# A nanobody against a bacterial DUF433 domain-containing protein

How can one binder satisfy a surface that mixes exposed hydrocarbon with charge? The site on this bacterial DUF433 domain-containing protein spans helices, strands and loops, with aromatic side chains lying among acidic and basic ones. Covering nonpolar surface releases water, but burying a polar group without a partner carries a cost.

Target sequence: MTPIPVIHKQYVEWRKNGYWIKESRVSLDSVVYAFLNGTSPEAIVQSFPVLTLEQVYGAIAFYLANREAIDAYLREGEAEFEKLRQAARDRKN

Starting nanobody (VHH): QVQLVESGGGLVQAGGSLRLSCAASGFIYGHRYLAWYRQAPGKEREWVAAINIFTKKKKYADSVKGRFTISRDNAKNTVYLQMNSLKPEDTAVYYCYVGFFDEYWGQGTQVTVSA

Predicted starting complex, target first:
Amino acid sequence: MTPIPVIHKQYVEWRKNGYWIKESRVSLDSVVYAFLNGTSPEAIVQSFPVLTLEQVYGAIAFYLANREAIDAYLREGEAEFEKLRQAARDRKN
Amino acid sequence: QVQLVESGGGLVQAGGSLRLSCAASGFIYGHRYLAWYRQAPGKEREWVAAINIFTKKKKYADSVKGRFTISRDNAKNTVYLQMNSLKPEDTAVYYCYVGFFDEYWGQGTQVTVSA
């Protein structure tokens, strides 16, 4: 008996020093923060109409499978915000 | 391809108010920070206010604390700067800034505060 072919996909990629939903301009950050704030995958799709429900669930599954690493990544983004003022002051001269 | 367009600048008397708007021409769902900067003639561009779009935390330069308020309308993809109790030293070109991996700057809007 030969198994029926199935699709195995990855939904999240690393680029431009961040995690992104593949083939989109939506960051993993956007989907994960909405999820942690209690927004359902269906409601997330309504907020990000360029994404499919499959992509949203794929992103959430990726987060849940990599919670420690992604939480650290998100904390680093928050730390960058806390330093934004200083970085902008030092850009020229 | 995102373009930022500021509006709401103008001439106002000291003590007056203005509200600046910054509209993005396309959607970016990945930017982390929205900010306002300003540049007076002959001076370096300086940071004014910022908002983290995920945590909603806001930060202000000491020179504008209590007078300026940054806010965002997610539905309109627009960020605002409410400027109250304006002083002549607030006179500058105000720039909208989107901070993520690529930086996006608006072309600026002139604010002039007369004594």

All structures and changes in binding described here are predictions, not measurements. Numbering is sequential along each chain rather than by an antibody scheme. Target residues are always marked as such, and all others are the nanobody's. Each trial modifies the best design so far, called the template, and is compared with it.

## Trial 1

Problem. How would you describe the impact of F54T, in CDR2, on binding?

Solution. Negative, most likely. Phe54 rests against target Asp29, Ser30 and Tyr33, whereas the threonine variant has no reliable predicted pose. A short side chain probably cannot cover this helical patch. The template stays.

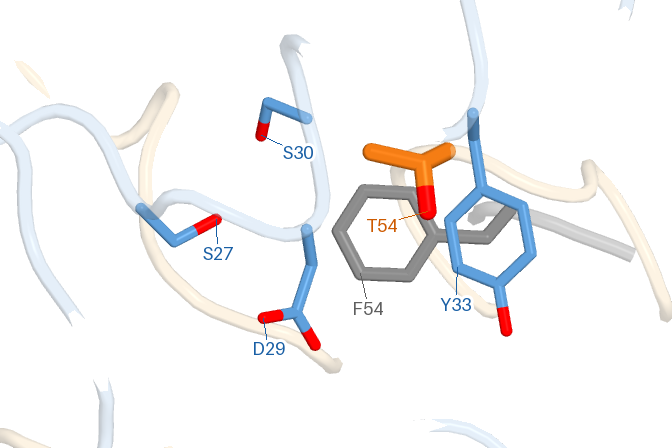
F54T near target Asp29, Ser30 and Tyr33, with the old side chain gray, the new one orange and target residues blue. The close-ups each come from a single predicted structure, whose polar contacts are dashed; the description keeps to bonds found in a majority of the models.

## Trial 2

Problem. Predict the outcome of H31Q and Y33F, both in CDR1, on complex formation.

Solution. Complex formation is predicted to be favoured. Phe33 keeps the tyrosine's contacts with target Phe81 and Leu84 and adds target Glu80, while position 31 makes no lasting contact either way. Shedding the hydroxyl may suit this largely nonpolar patch, although neither replacement is tested alone. Both enter the template.

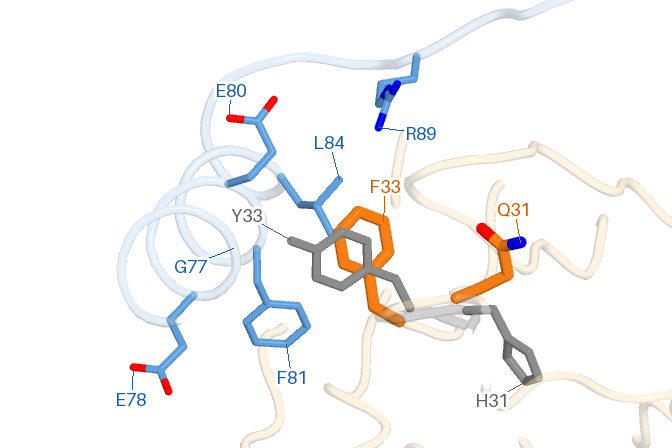
Y33F and H31Q, with target Glu80, Phe81 and Leu84.

## Trial 3

Problem. For the variant with R32Y and F33N in CDR1, indicate the direction of any change in binding.

Solution. Sharply downward, by prediction. In the template, Arg32 forms a salt bridge with target Asp29 and a hydrogen bond to target Tyr73, and Phe33 lies against target Phe81. With both the charge and that ring gone, no dependable pose emerges. The template is unchanged.

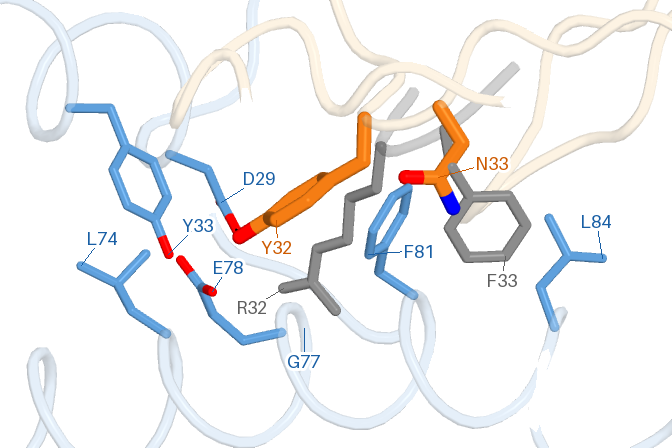
R32Y and F33N, with target Asp29, Tyr33, Phe81 and Leu84.

## Trial 4

Problem. What impact would F33N alone have on binding?

Solution. A negative one, most likely. Asn33 touches target Phe81 but loses target Glu80 and Leu84, and the pose shifts. A small polar amide seems a poor substitute for a broad nonpolar ring here. Phe33 stays.

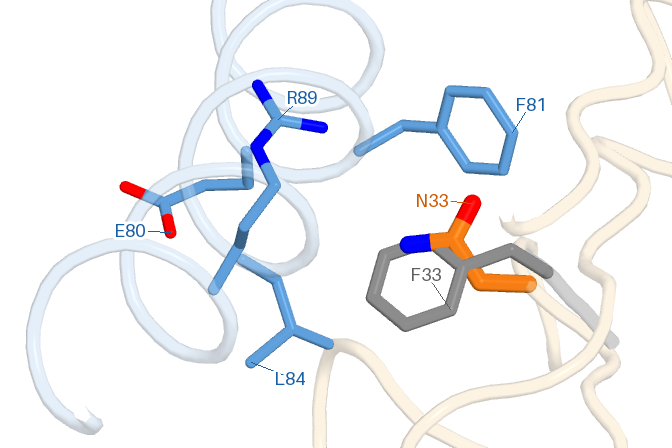
F33N, with target Glu80, Phe81 and Leu84.

## Trial 5

Problem. Predict how N52L in CDR2 and Y104D in CDR3 affect complex formation.

Solution. Complex formation is predicted to be strongly disfavoured. Leu52 keeps the asparagine's contact with target Phe81 and reaches target Glu78, which Thr55 stops touching. Position 104 has no stable contact before or after. These small differences do not explain so large a loss. Neither replacement is kept.

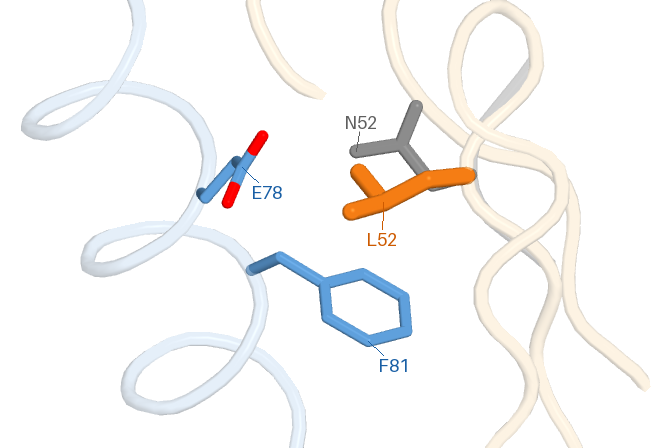
N52L, with target Glu78 and Phe81.

## Trial 6

Problem. For the N52H variant, indicate the direction of any change in binding.

Solution. Upward: predicted binding improves. Asn52 touches only target Phe81, while His52 also meets target Tyr33. A flat, polar ring plausibly fits well between these aromatic residues, even though Phe33 loses touch with target Leu84. His52 joins the template.

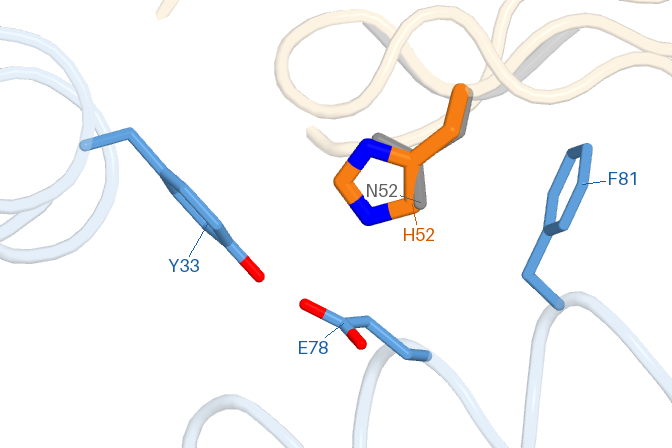
N52H, with target Tyr33, Glu78 and Phe81.

## Trial 7

Problem. How would you describe the impact of Q31L in CDR1 and Y97K in CDR3?

Solution. Negative for binding, most likely. Position 31 still makes no steady contact. Tyr97 grazes target Ala88, whereas Lys97 grazes target Lys92, possibly bringing like charges together. Elsewhere some contacts form, but Phe27 leaves target Val26 and Phe48, and Phe100 leaves target Glu80. No single cause stands out, and the template stays.

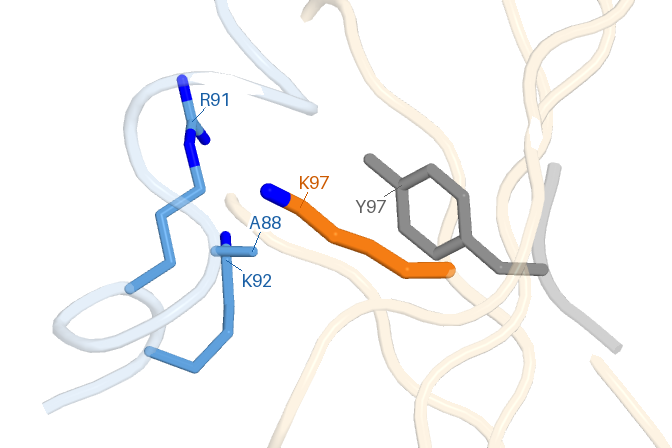
Y97K, with target Ala88, Arg91 and Lys92.

## Trial 8

Problem. Predict the outcome of I51L and K59M, both in CDR2, on complex formation.

Solution. The prediction favours complex formation. Lys59 lies against target Phe81 and Glu82, hydrogen bonding to the latter's backbone. Met59 gives up that bond but extends the packing to target Leu84 and Arg85, and framework Trp47 gains target Ala88. Position 51 only brushes target Phe81 either way. A flexible, uncharged chain along this helix is the likelier explanation, though its effect is not isolated. Both replacements carry forward.

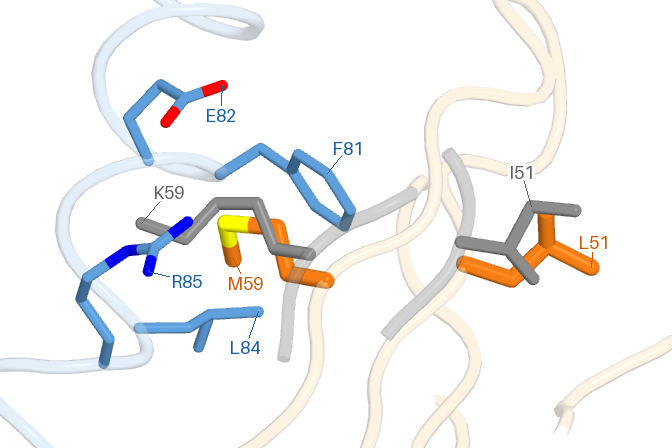
K59M and I51L, with target Phe81, Glu82, Leu84 and Arg85.

## Trial 9

Problem. Which way does binding move with G30L in CDR1 and D102I in CDR3?

Solution. Downward: modelled binding deteriorates. Ile102 trades the aspartate's salt bridge with target Lys16 for packing against that lysine and target Trp20. Leu30, like the glycine, only skims the surface, and Arg32 loses its hydrogen bond to target Tyr73. The new packing may not repay the lost polar bonds. The template stays.

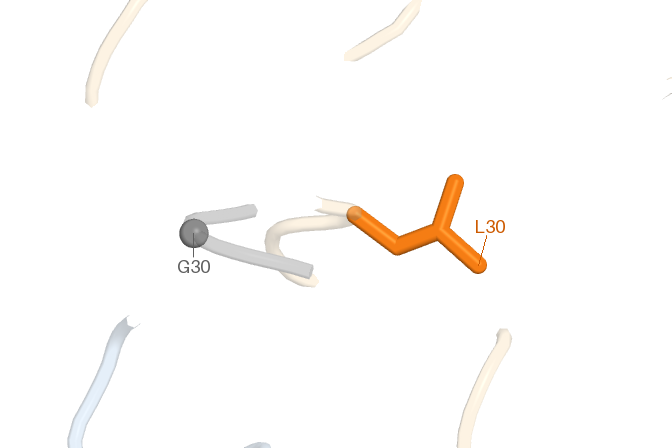
G30L, with the old binder laid onto the new pose and no target residue close enough to draw.

## Trial 10

Problem. How would you describe the impact of Y29K and R32H, both in CDR1, on binding?

Solution. Probably negative. Lys29 still touches target Phe48, but the tyrosine's backbone hydrogen bonds to target Ser27 and Ser30 give way to a bond with the backbone of target Ser47. His32 hydrogen bonds to target Asp29, without arginine's salt bridge or its bond to target Tyr73. Either change could weaken the loop's hold, and neither is kept.

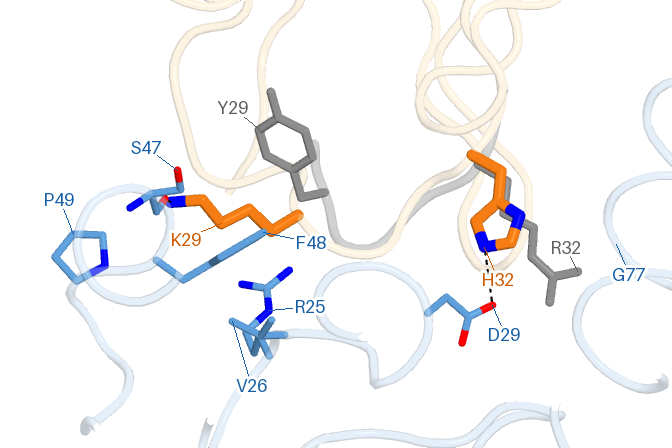
Y29K and R32H, with target Asp29, Ser47 and Phe48.

## Trial 11

Problem. Predict the outcome of G30Q and F33Y, both in CDR1, on complex formation.

Solution. Complex formation is expected to be strongly disfavoured. Tyr33 keeps target Phe81 and exchanges target Glu80 for target Leu84, while position 30 remains at the fringe. The contacts hardly account for the size of the loss. The restored hydroxyl may be costly, or the loop may need glycine's flexibility. The template is unchanged.

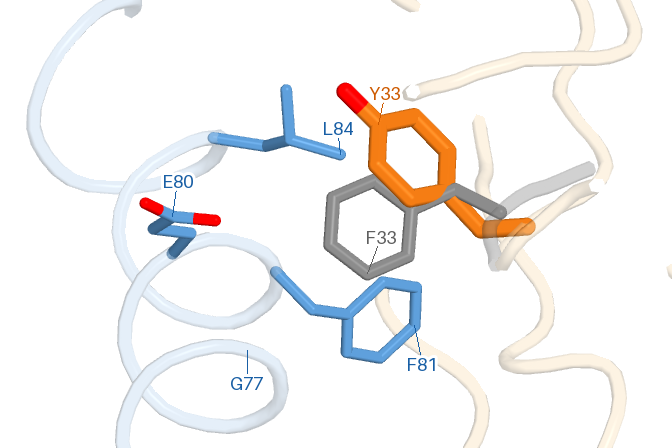
F33Y, with target Glu80, Phe81 and Leu84.

## Trial 12

Problem. For R32Y alone, indicate the direction of any change in binding.

Solution. Steeply downward, as computed. Tyr32 packs against target Asp29, Tyr33 and Gly77, and hydrogen bonds to target Tyr33 and the backbone of target Leu74. Yet the salt bridge to target Asp29 and the bond to target Tyr73 disappear. This suggests that pairing the charge matters more than adding contacts. Arg32 stays.

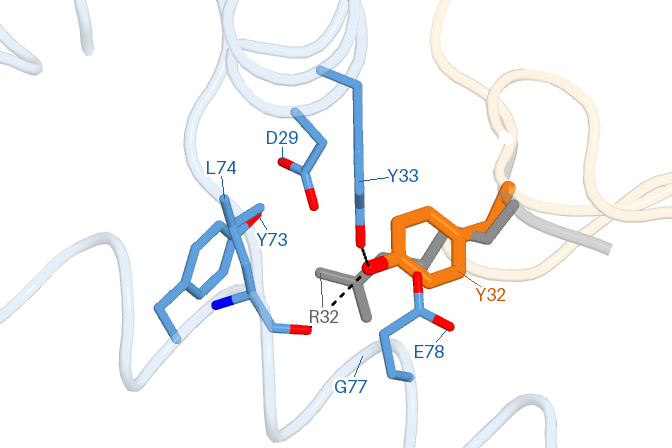
R32Y, with target Asp29, Tyr33, Tyr73 and Leu74.

## Trial 13

Problem. What is the impact on binding of F54H in CDR2 and F101T in CDR3?

Solution. Negative, most likely. His54 meets the same target residues as phenylalanine, but with a smaller, more polar ring. Thr101 keeps target Trp20 and gains target Lys16, while losing target Asn17 and Gly18. Reduced nonpolar coverage at either position could be responsible. Both phenylalanines remain.

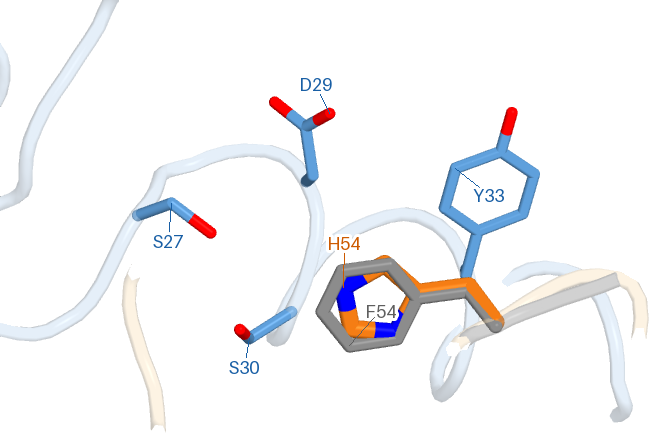
F54H, with target Asp29, Ser30 and Tyr33.

## Trial 14

Problem. Predict how K56N in CDR2 and F100Y in CDR3 affect complex formation.

Solution. They are predicted to leave it essentially unaffected. Position 56 has no persistent contact in either form, and Tyr100 rests on target Glu80 as phenylalanine does. The hydroxyl appears tolerated without adding anything. The template stays.

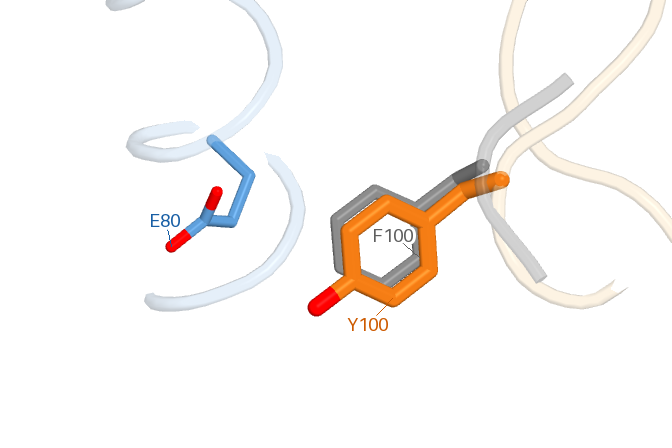
F100Y, with target Glu80.

## Trial 15

Problem. For F27I in CDR1 with F101W in CDR3, indicate the direction of any change in binding.

Solution. No clear directional change is predicted. Ile27 loses the ring's contacts with target Arg25 and Val26. Trp101 keeps target Gly18 and Trp20, reaches target Ser27, and hydrogen bonds to the backbone of target Lys16 and Asn17. A loss and a gain may cancel, or both may be minor. Neither replacement is adopted.

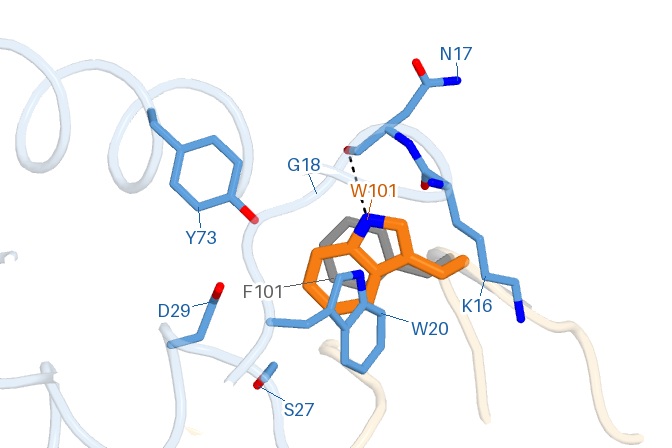
F101W, with target Lys16, Asn17, Gly18 and Trp20.

## Trial 16

Problem. How would you describe the impact of F54M in CDR2 and D102W in CDR3 on binding?

Solution. Strongly negative, most likely. Met54 keeps target Ser30 and Tyr33 but loses target Asp29, and His52 slips off target Tyr33. Trp102 packs against target Lys16 and Trp20 but cannot form the salt bridge. Losing the ring at 54 and the charge at 102 may both contribute. The template stays.

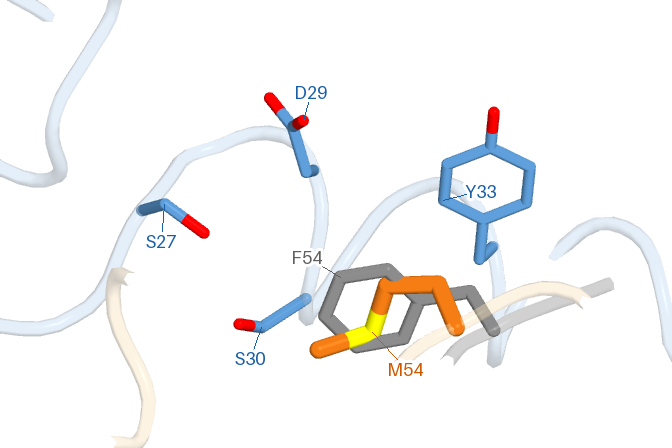
F54M, with target Asp29, Ser30 and Tyr33.

## Trial 17

Problem. Predict the outcome of Y29L and F33I, both in CDR1, on complex formation.

Solution. The prediction disfavours complex formation. Leu29 keeps target Phe48 but loses the backbone hydrogen bonds to target Ser27 and Ser30, although Gly30 takes over the first. Ile33 keeps target Phe81 and loses target Glu80. Nonpolar character alone may not substitute for ring shape. Neither replacement is kept.

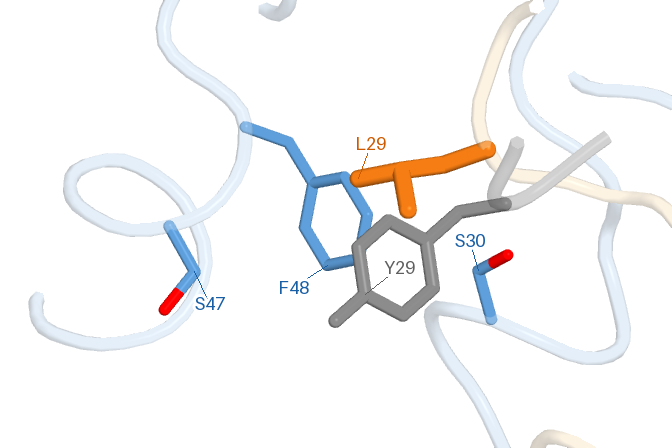
Y29L, with target Ser30, Ser47 and Phe48.

## What this target wants

The best design is the template from trial 8, carrying H31Q, Y33F, I51L, N52H and K59M. Its modelled interface is confident, and its predicted binding is far better than that of the start.

Final nanobody: QVQLVESGGGLVQAGGSLRLSCAASGFIYGQRFLAWYRQAPGKEREWVAALHIFTKKKMYADSVKGRFTISRDNAKNTVYLQMNSLKPEDTAVYYCYVGFFDEYWGQGTQVTVSA

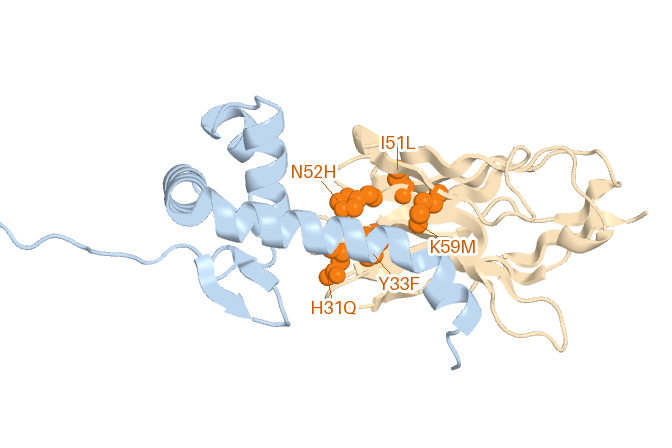
The final complex, with the target pale blue, the binder pale orange and side chains that differ from the start as orange spheres.

The predictions favour surrounding target Phe81 with a nonpolar ring at 33, histidine at 52 and, less certainly, methionine at 59, while Trp47 covers target Arg85 and Ala88. They also favour phenylalanine at 54, against target Asp29, Ser30 and Tyr33. Among charges, the clearest preference is for Arg32 opposite target Asp29. Lys57 pairs with target Glu82 but is never varied.

Paired replacements give weaker support for Asp102 opposite target Lys16, tyrosine at 29 beside target Phe48, glycine at 30 and a large aromatic at 101 against target Trp20. Positions 56 and 100 appear to tolerate modest changes.

The predictions argue against shrinking the rings at 33 and 54, making either position more polar, or trading the salt bridges at 32 and 102 for extra packing.